Tuning a nanobody against an acyl-CoA-binding protein

The target is an acyl-CoA-binding protein from Mycenaceae: MAKEKFEAATEIAKNLPRHASLKRSGDDALYLYGYYMQATAGDNNTPRPGASLKAKWDAWNSAKGTPKEKACTMYVERVVKILTAAGDPESKRYLAQIEAAK

The starting binder is this nanobody, numbered sequentially along its chain: QVQLVESGGGLVQAGGSLRLSCAASGYTGSIVVVGWFRQAPGKEREGVAAMIFFDDMPLYADSVKGRFTISRDKGKNTVYLQMDSLKPEDTATYYCAAIDSSSDSNGYSQWGQGTQVTVSS

Predicted starting complex, target first:
Amino acid sequence: MAKEKFEAATEIAKNLPRHASLKRSGDDALYLYGYYMQATAGDNNTPRPGASLKAKWDAWNSAKGTPKEKACTMYVERVVKILTAAGDPESKRYLAQIEAAK
Amino acid sequence: QVQLVESGGGLVQAGGSLRLSCAASGYTGSIVVVGWFRQAPGKEREGVAAMIFFDDMPLYADSVKGRFTISRDKGKNTVYLQMDSLKPEDTATYYCAAIDSSSDSNGYSQWGQGTQVTVSS
């Protein structure tokens, strides 16, 4: 259920940067990273890193306490939001792909 | 399931180096984090370093930053801990552990048996 839609959404998210019609903010990228890590690894109990790694770590850390199934849902919903805002034919195909995942 | 085996421990003089290996076998495709932990006699187990597999992000405890380096060989399913500038206070049993996305448990679900590191003054 949530896991199958999550897996579809993660594959689709790999393709988002390659489409000129799909705009993804830095906040979207960090949100997706944070909930990806919460969904797959659970709570962040690691030491905070320096410099260029802080933003990703903070995004994961801010998802702390979210159950893994809910983290999957949070990730999927954000991907759906991005695709819905784009609205082009390829984005609609991706939306149908997520909807069809069991 | 994933099985983890540590190797590379031993006795070394202060200022010396050791390289620990954490070899993973079984179904390794669901590993998302490998962490190194250590426990000295009479002390609680503490995290030392971790490798986040999604983006190869290395993480270190403050006590080992600049001295220890975690790395990964995807071809051999092995994570390494290079330990340089070793101090007597680094003496401990070192364990590797994995977070497996297919497991129902939250956190590290697979643990190695440990390897001893002894740093003499």

Every structure and effect described here comes from a computed prediction of the interface, not from measurement.

Binder Asn106, in CDR3, hydrogen-bonds to the backbone of target Asp43, so what does N106I do? The mutant is predicted to bind worse than the starting design, which remains the running best. It cannot be placed reliably on the target, perhaps because isoleucine has no polar side-chain group to make that bond.

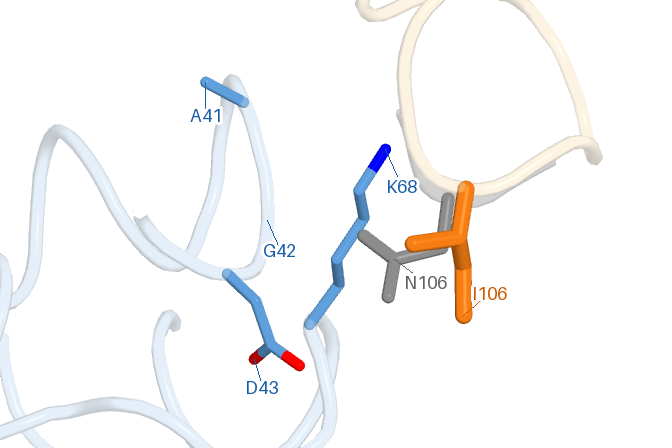
N106I laid onto the earlier design's pose, with the old side chain gray, the new one orange, and target Ala41, Gly42, Asp43 and Lys68 blue. Each close-up shows one of several predicted models, with close polar atoms joined by dashes; the discussion ignores those that don't recur across predictions.

What about M57S in CDR2, where the binder's methionine rests against target Leu53? This mutant is a poorer predicted binder, and its position on the target is uncertain. Serine is probably too short and polar to replace the hydrophobic contact.

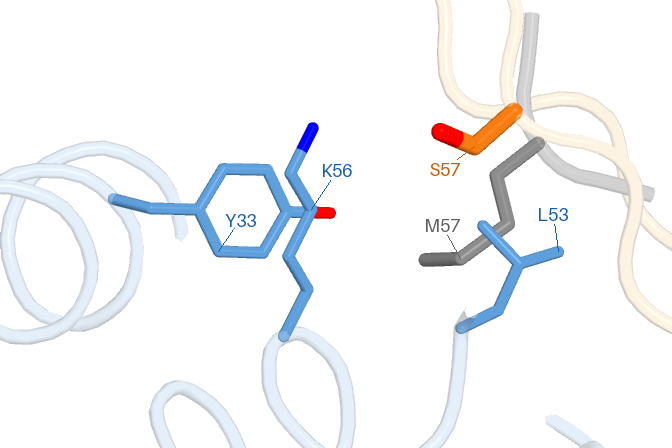
M57S with target Tyr33, Leu53 and Lys56.

Binder Leu59, also in CDR2, nestles against target Thr46, Pro49 and Trp57; how does L59F fare? It is predicted to bind worse. No dependable arrangement of the complex emerges, which suggests that a broad, rigid ring fits poorly where leucine sits.

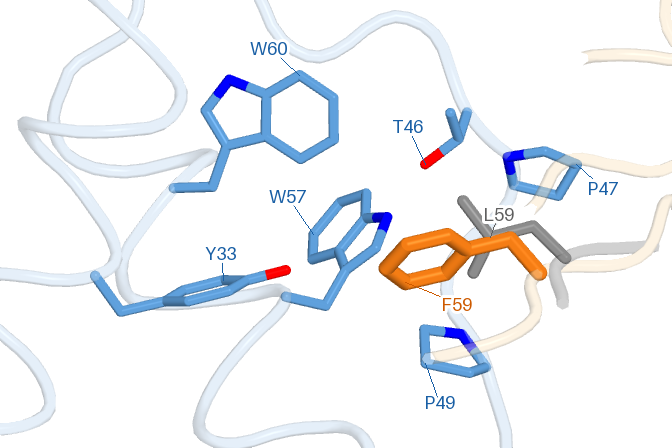
L59F with target Thr46, Pro49, Trp57 and their neighbors.

Asp55 in the binder's CDR2 lies against target Tyr33, hydrogen-bonds to it and forms a salt bridge with target Lys56. What follows from D55V? The result is a poorer predicted binder with no clear docking position. Valine's side chain can supply neither polar interaction, a likely reason for the decline.

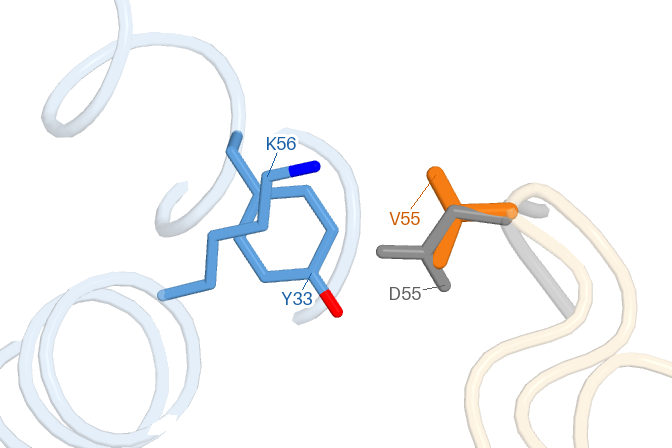
D55V with target Tyr33 and Lys56.

How does S101Y play out in CDR3, where the binder's serine touches target Thr40? The mutant is predicted to bind about as well, and the substitution is not kept. Tyrosine still meets Thr40 and also reaches target Lys3 and Phe6, but binder Asn106 loses its hydrogen bond to target Asp43. The gain and loss may cancel.

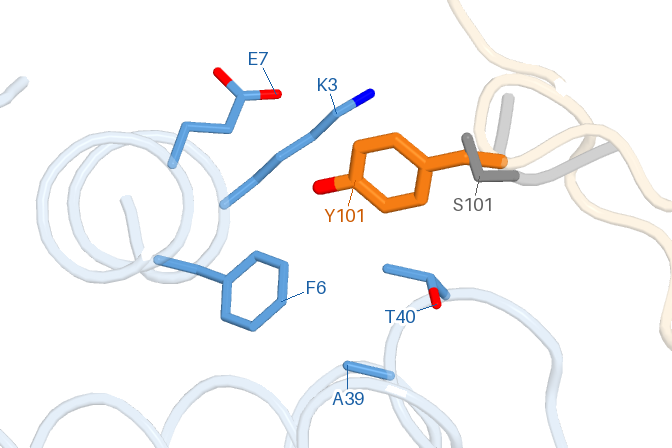
S101Y with target Lys3, Phe6, Glu7, Ala39 and Thr40.

Binder Val33, in CDR1, only grazes target Ala41, so what comes of V33L? The mutant is predicted to bind far better and becomes the running best. Leucine reaches target Trp60, and its longer hydrophobic side chain plausibly fills space that valine leaves empty.

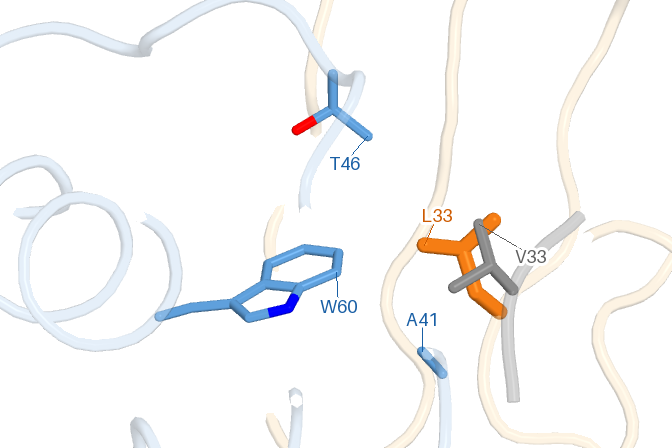
V33L with target Ala41, Thr46 and Trp60.

With V33L in place, what does P58V do to CDR2, whose proline leans on target Leu53? It gives a poorer predicted binder. Valine hardly reaches Leu53, and binder Asp55 loses both its hydrogen bond and its packing with target Tyr33, although binder Ala50 now meets target Thr46. Proline's constrained backbone may help position the loop.

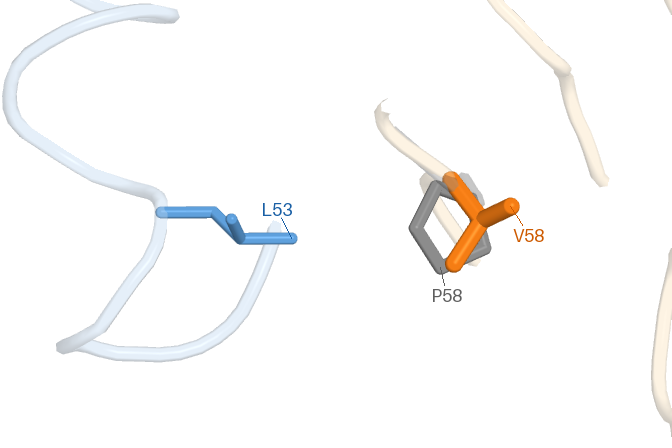
P58V with target Leu53.

In the running best, Val32 of CDR1 sits against target Met37 and Thr40; what is the effect of V32A? This mutant is a better predicted binder, so V32A is carried forward with V33L. Alanine touches target Ala41 instead, and binder Leu33 no longer packs against target Trp60. The contacts do not readily explain the gain, though a smaller side chain may ease the fit against the target helix.

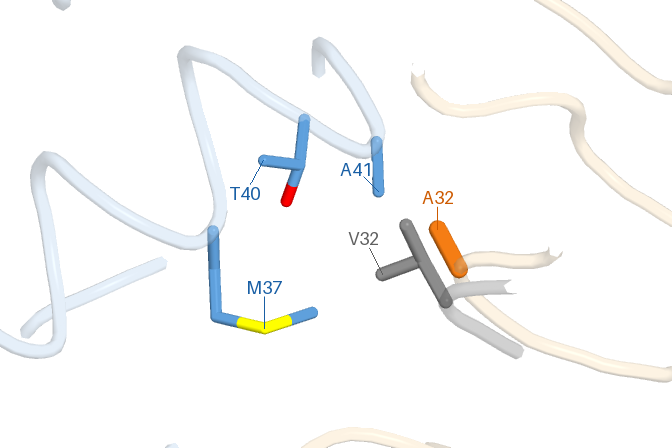
V32A with target Met37, Thr40 and Ala41.

What happens with I52P, at a CDR2 isoleucine that presses against target Met37 and Trp60? The mutant is predicted to bind far worse, and its placement is unreliable. Proline has less reach and no backbone amide hydrogen, so it may disturb both the hydrophobic packing and the local fold.

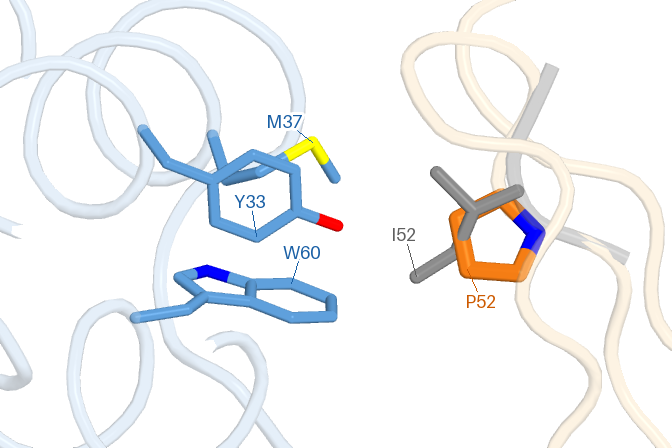
I52P laid onto the earlier design's pose, with target Tyr33, Met37 and Trp60.

Binder Asp104, in CDR3, just brushes target Lys68; does reversing its charge with D104R matter? The mutant is predicted to bind about the same, and the running best stands. Arginine likewise only skims Lys68, while binder Pro58 loses its packing against target Leu53. Position 104 seems too peripheral for its charge to count for much.

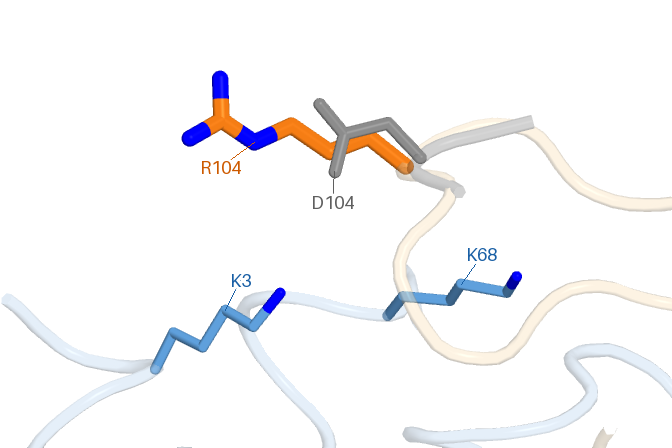
D104R with target Lys3 and Lys68.

Binder Pro58 still touches target Leu53 in the running best, so how does P58V fare now that V32A is present? This time it is a far poorer predicted binder. Valine again makes only marginal contact with Leu53, and a new hydrogen bond from binder Asn106 to target Asp43 does not compensate. Since D104R loses the Leu53 contact at no evident cost, proline's effect on loop shape is the likelier explanation.

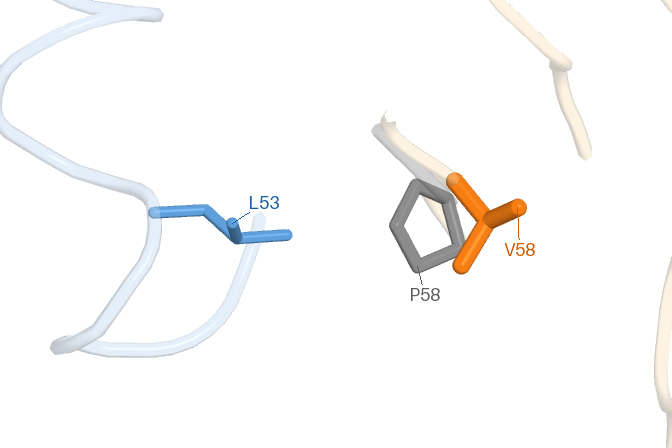
P58V in the design carrying V32A and V33L, with target Leu53.

What does I99F do in CDR3, where the binder's isoleucine lies against target Ala41? The mutant is predicted to bind far worse and has no well-defined position on the target. Packing against an alanine brings a side chain close to the helix backbone, which may leave no room for an aromatic ring.

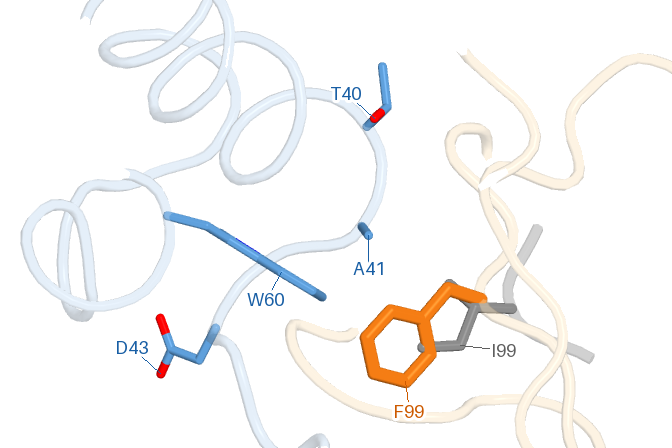
I99F with target Thr40, Ala41, Asp43 and Trp60.

Binder Asp55 still engages target Tyr33 and Lys56; what about D55P? A far poorer predicted binder results, with no trustworthy model of the complex. Proline offers neither the charge nor the side-chain hydrogen bond, and it may also distort the CDR2 loop.

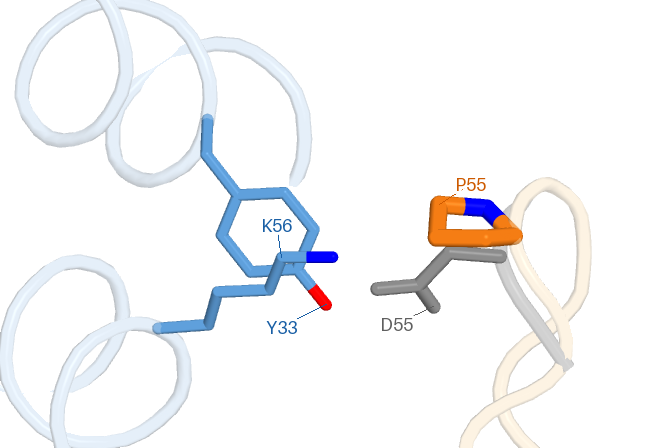
D55P laid onto the earlier design's pose, with target Tyr33 and Lys56.

Next door, binder Phe54 lies against target Tyr33 and Tyr36, so what does F54N bring? It is predicted to bind far worse. Asparagine keeps only the Tyr36 contact, and its polar amide is probably a poor partner for this aromatic patch.

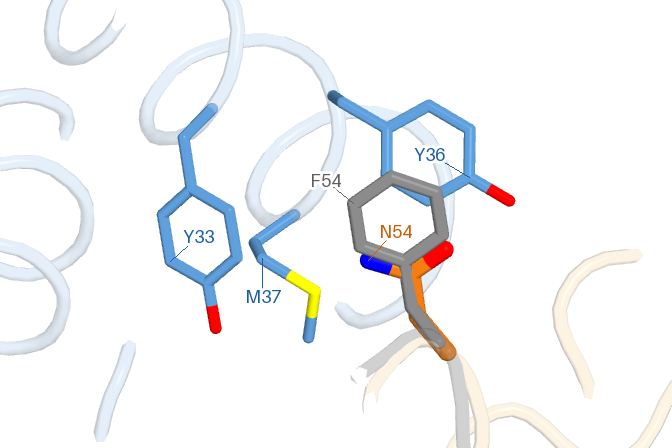
F54N with target Tyr33, Tyr36 and Met37.

Binder Ser105, in CDR3, hydrogen-bonds through its backbone to target Lys68; how does S105T compare? It is about as good a predicted binder and is not retained. The bond persists, as is reasonable for one that does not use the side chain. Elsewhere, binder Leu33 regains target Trp60, while binder Pro58 loses its packing against target Leu53.

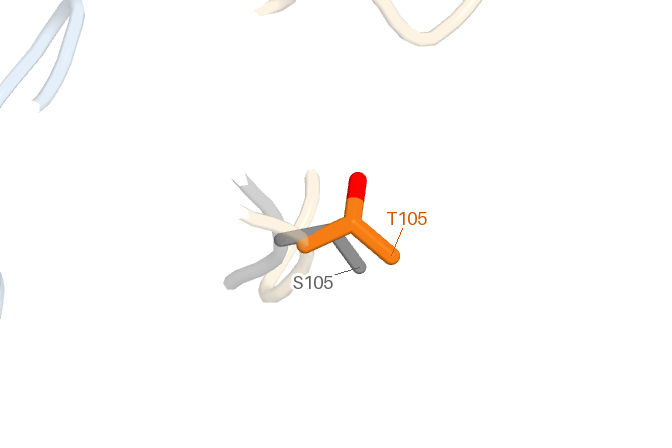
S105T, with no target residue near enough to be drawn.

What if binder Phe54, still against target Tyr33 and Tyr36, takes the substitution F54I? The mutant is predicted to bind better and becomes the running best, adding F54I to V32A and V33L. Like asparagine, isoleucine packs only against Tyr36, so the contacts alone do not separate the two outcomes. The position seems to favor a hydrophobic side chain without needing a ring.

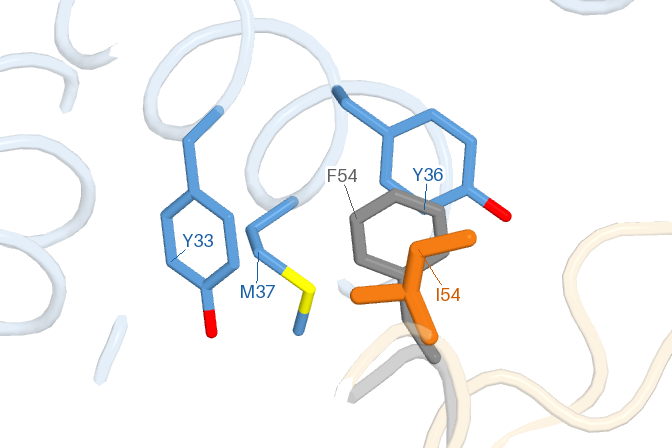
F54I with target Tyr33, Tyr36 and Met37.

In this running best, Leu33 of CDR1 makes only glancing contact with target Thr46; what does L33G do? It yields a far poorer predicted binder that cannot be docked with confidence. So light a contact does not account for the drop. Leucine may fill space and support neighboring binder residues, whereas glycine would leave a cavity and loosen the backbone.

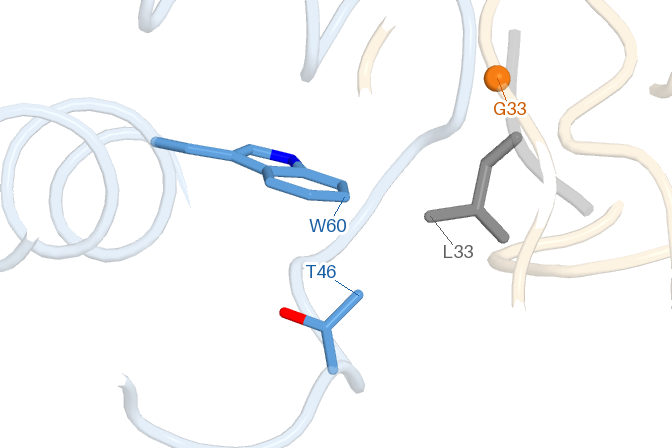
L33G with target Thr46 and Trp60.

Binder Leu59 remains against target Thr46, Pro49 and Trp57, so how does L59V turn out? The mutant is predicted to bind far worse. Valine touches target Thr46, Pro47 and Pro49 but misses Trp57, and binder Met57 loses a contact with target Lys56. Taken with L59F, this suggests that the site suits leucine's particular length and shape.

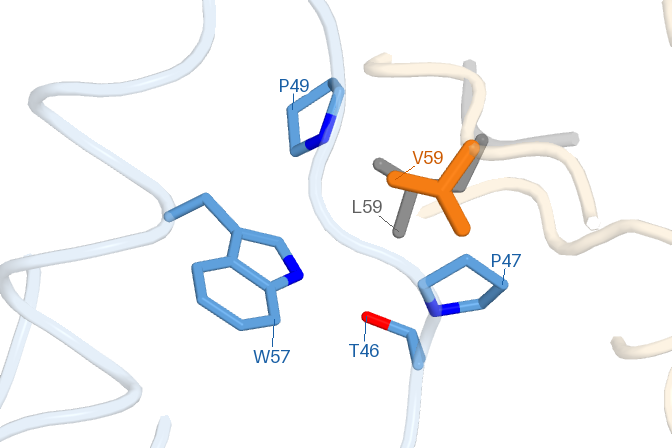
L59V with target Thr46, Pro47, Pro49 and Trp57.

What does D55S do, given the binder aspartate's hydrogen bond and packing with target Tyr33 and its salt bridge to target Lys56? This mutant is a far poorer predicted binder. Serine preserves both interactions with Tyr33 but lacks the salt bridge. That points to the negative charge, which valine and proline also lack, as the important feature.

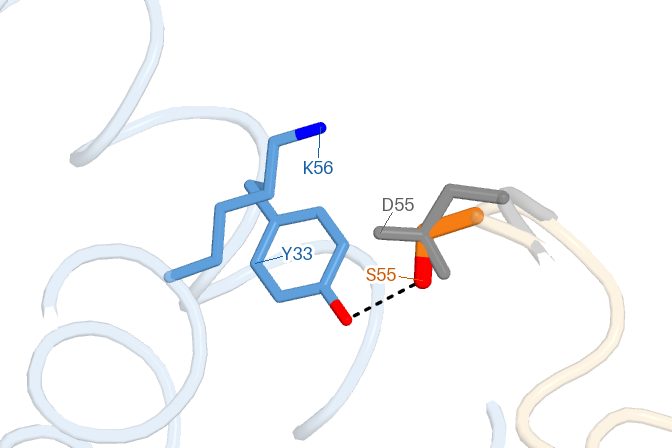
D55S with target Tyr33 and Lys56.

The best design overall carries V32A, V33L and F54I. It has a confidently modelled interface and is predicted to bind far better than the starting nanobody.

Its sequence is: QVQLVESGGGLVQAGGSLRLSCAASGYTGSIALVGWFRQAPGKEREGVAAMIFIDDMPLYADSVKGRFTISRDKGKNTVYLQMDSLKPEDTATYYCAAIDSSSDSNGYSQWGQGTQVTVSS

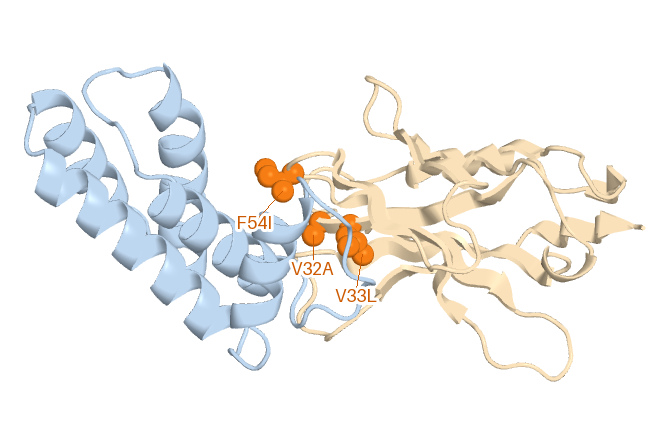
The whole final complex, with the target pale blue, the binder pale orange, and the side chains that differ from the start as orange spheres.

Against this target, the predictions favor a largely hydrophobic CDR2 with a well-placed negative charge. Binder Ile52 covers target Met37 and Trp60, binder Ile54 meets target Tyr36, and binder Leu59 fits against target Thr46, Pro49 and Trp57. The binder's Met57 and Pro58 lie against target Leu53, with the proline probably also shaping the loop. Binder Asp55 pairs with target Lys56 while hydrogen-bonding to target Tyr33.

In the binder's CDR1, they favor a small alanine at 32 and a space-filling leucine at 33. In CDR3, they prefer isoleucine to phenylalanine at 99, beside target Ala41, and asparagine to isoleucine at 106, while the substitutions tried at 101, 104 and 105 make little difference. The binder changes they disfavor include removing the charge at 55, placing small polar residues at 54 or 57, adding aromatic bulk at 59 or 99, shortening the leucines at 33 or 59, introducing proline at 52, and trading the proline at 58 for valine.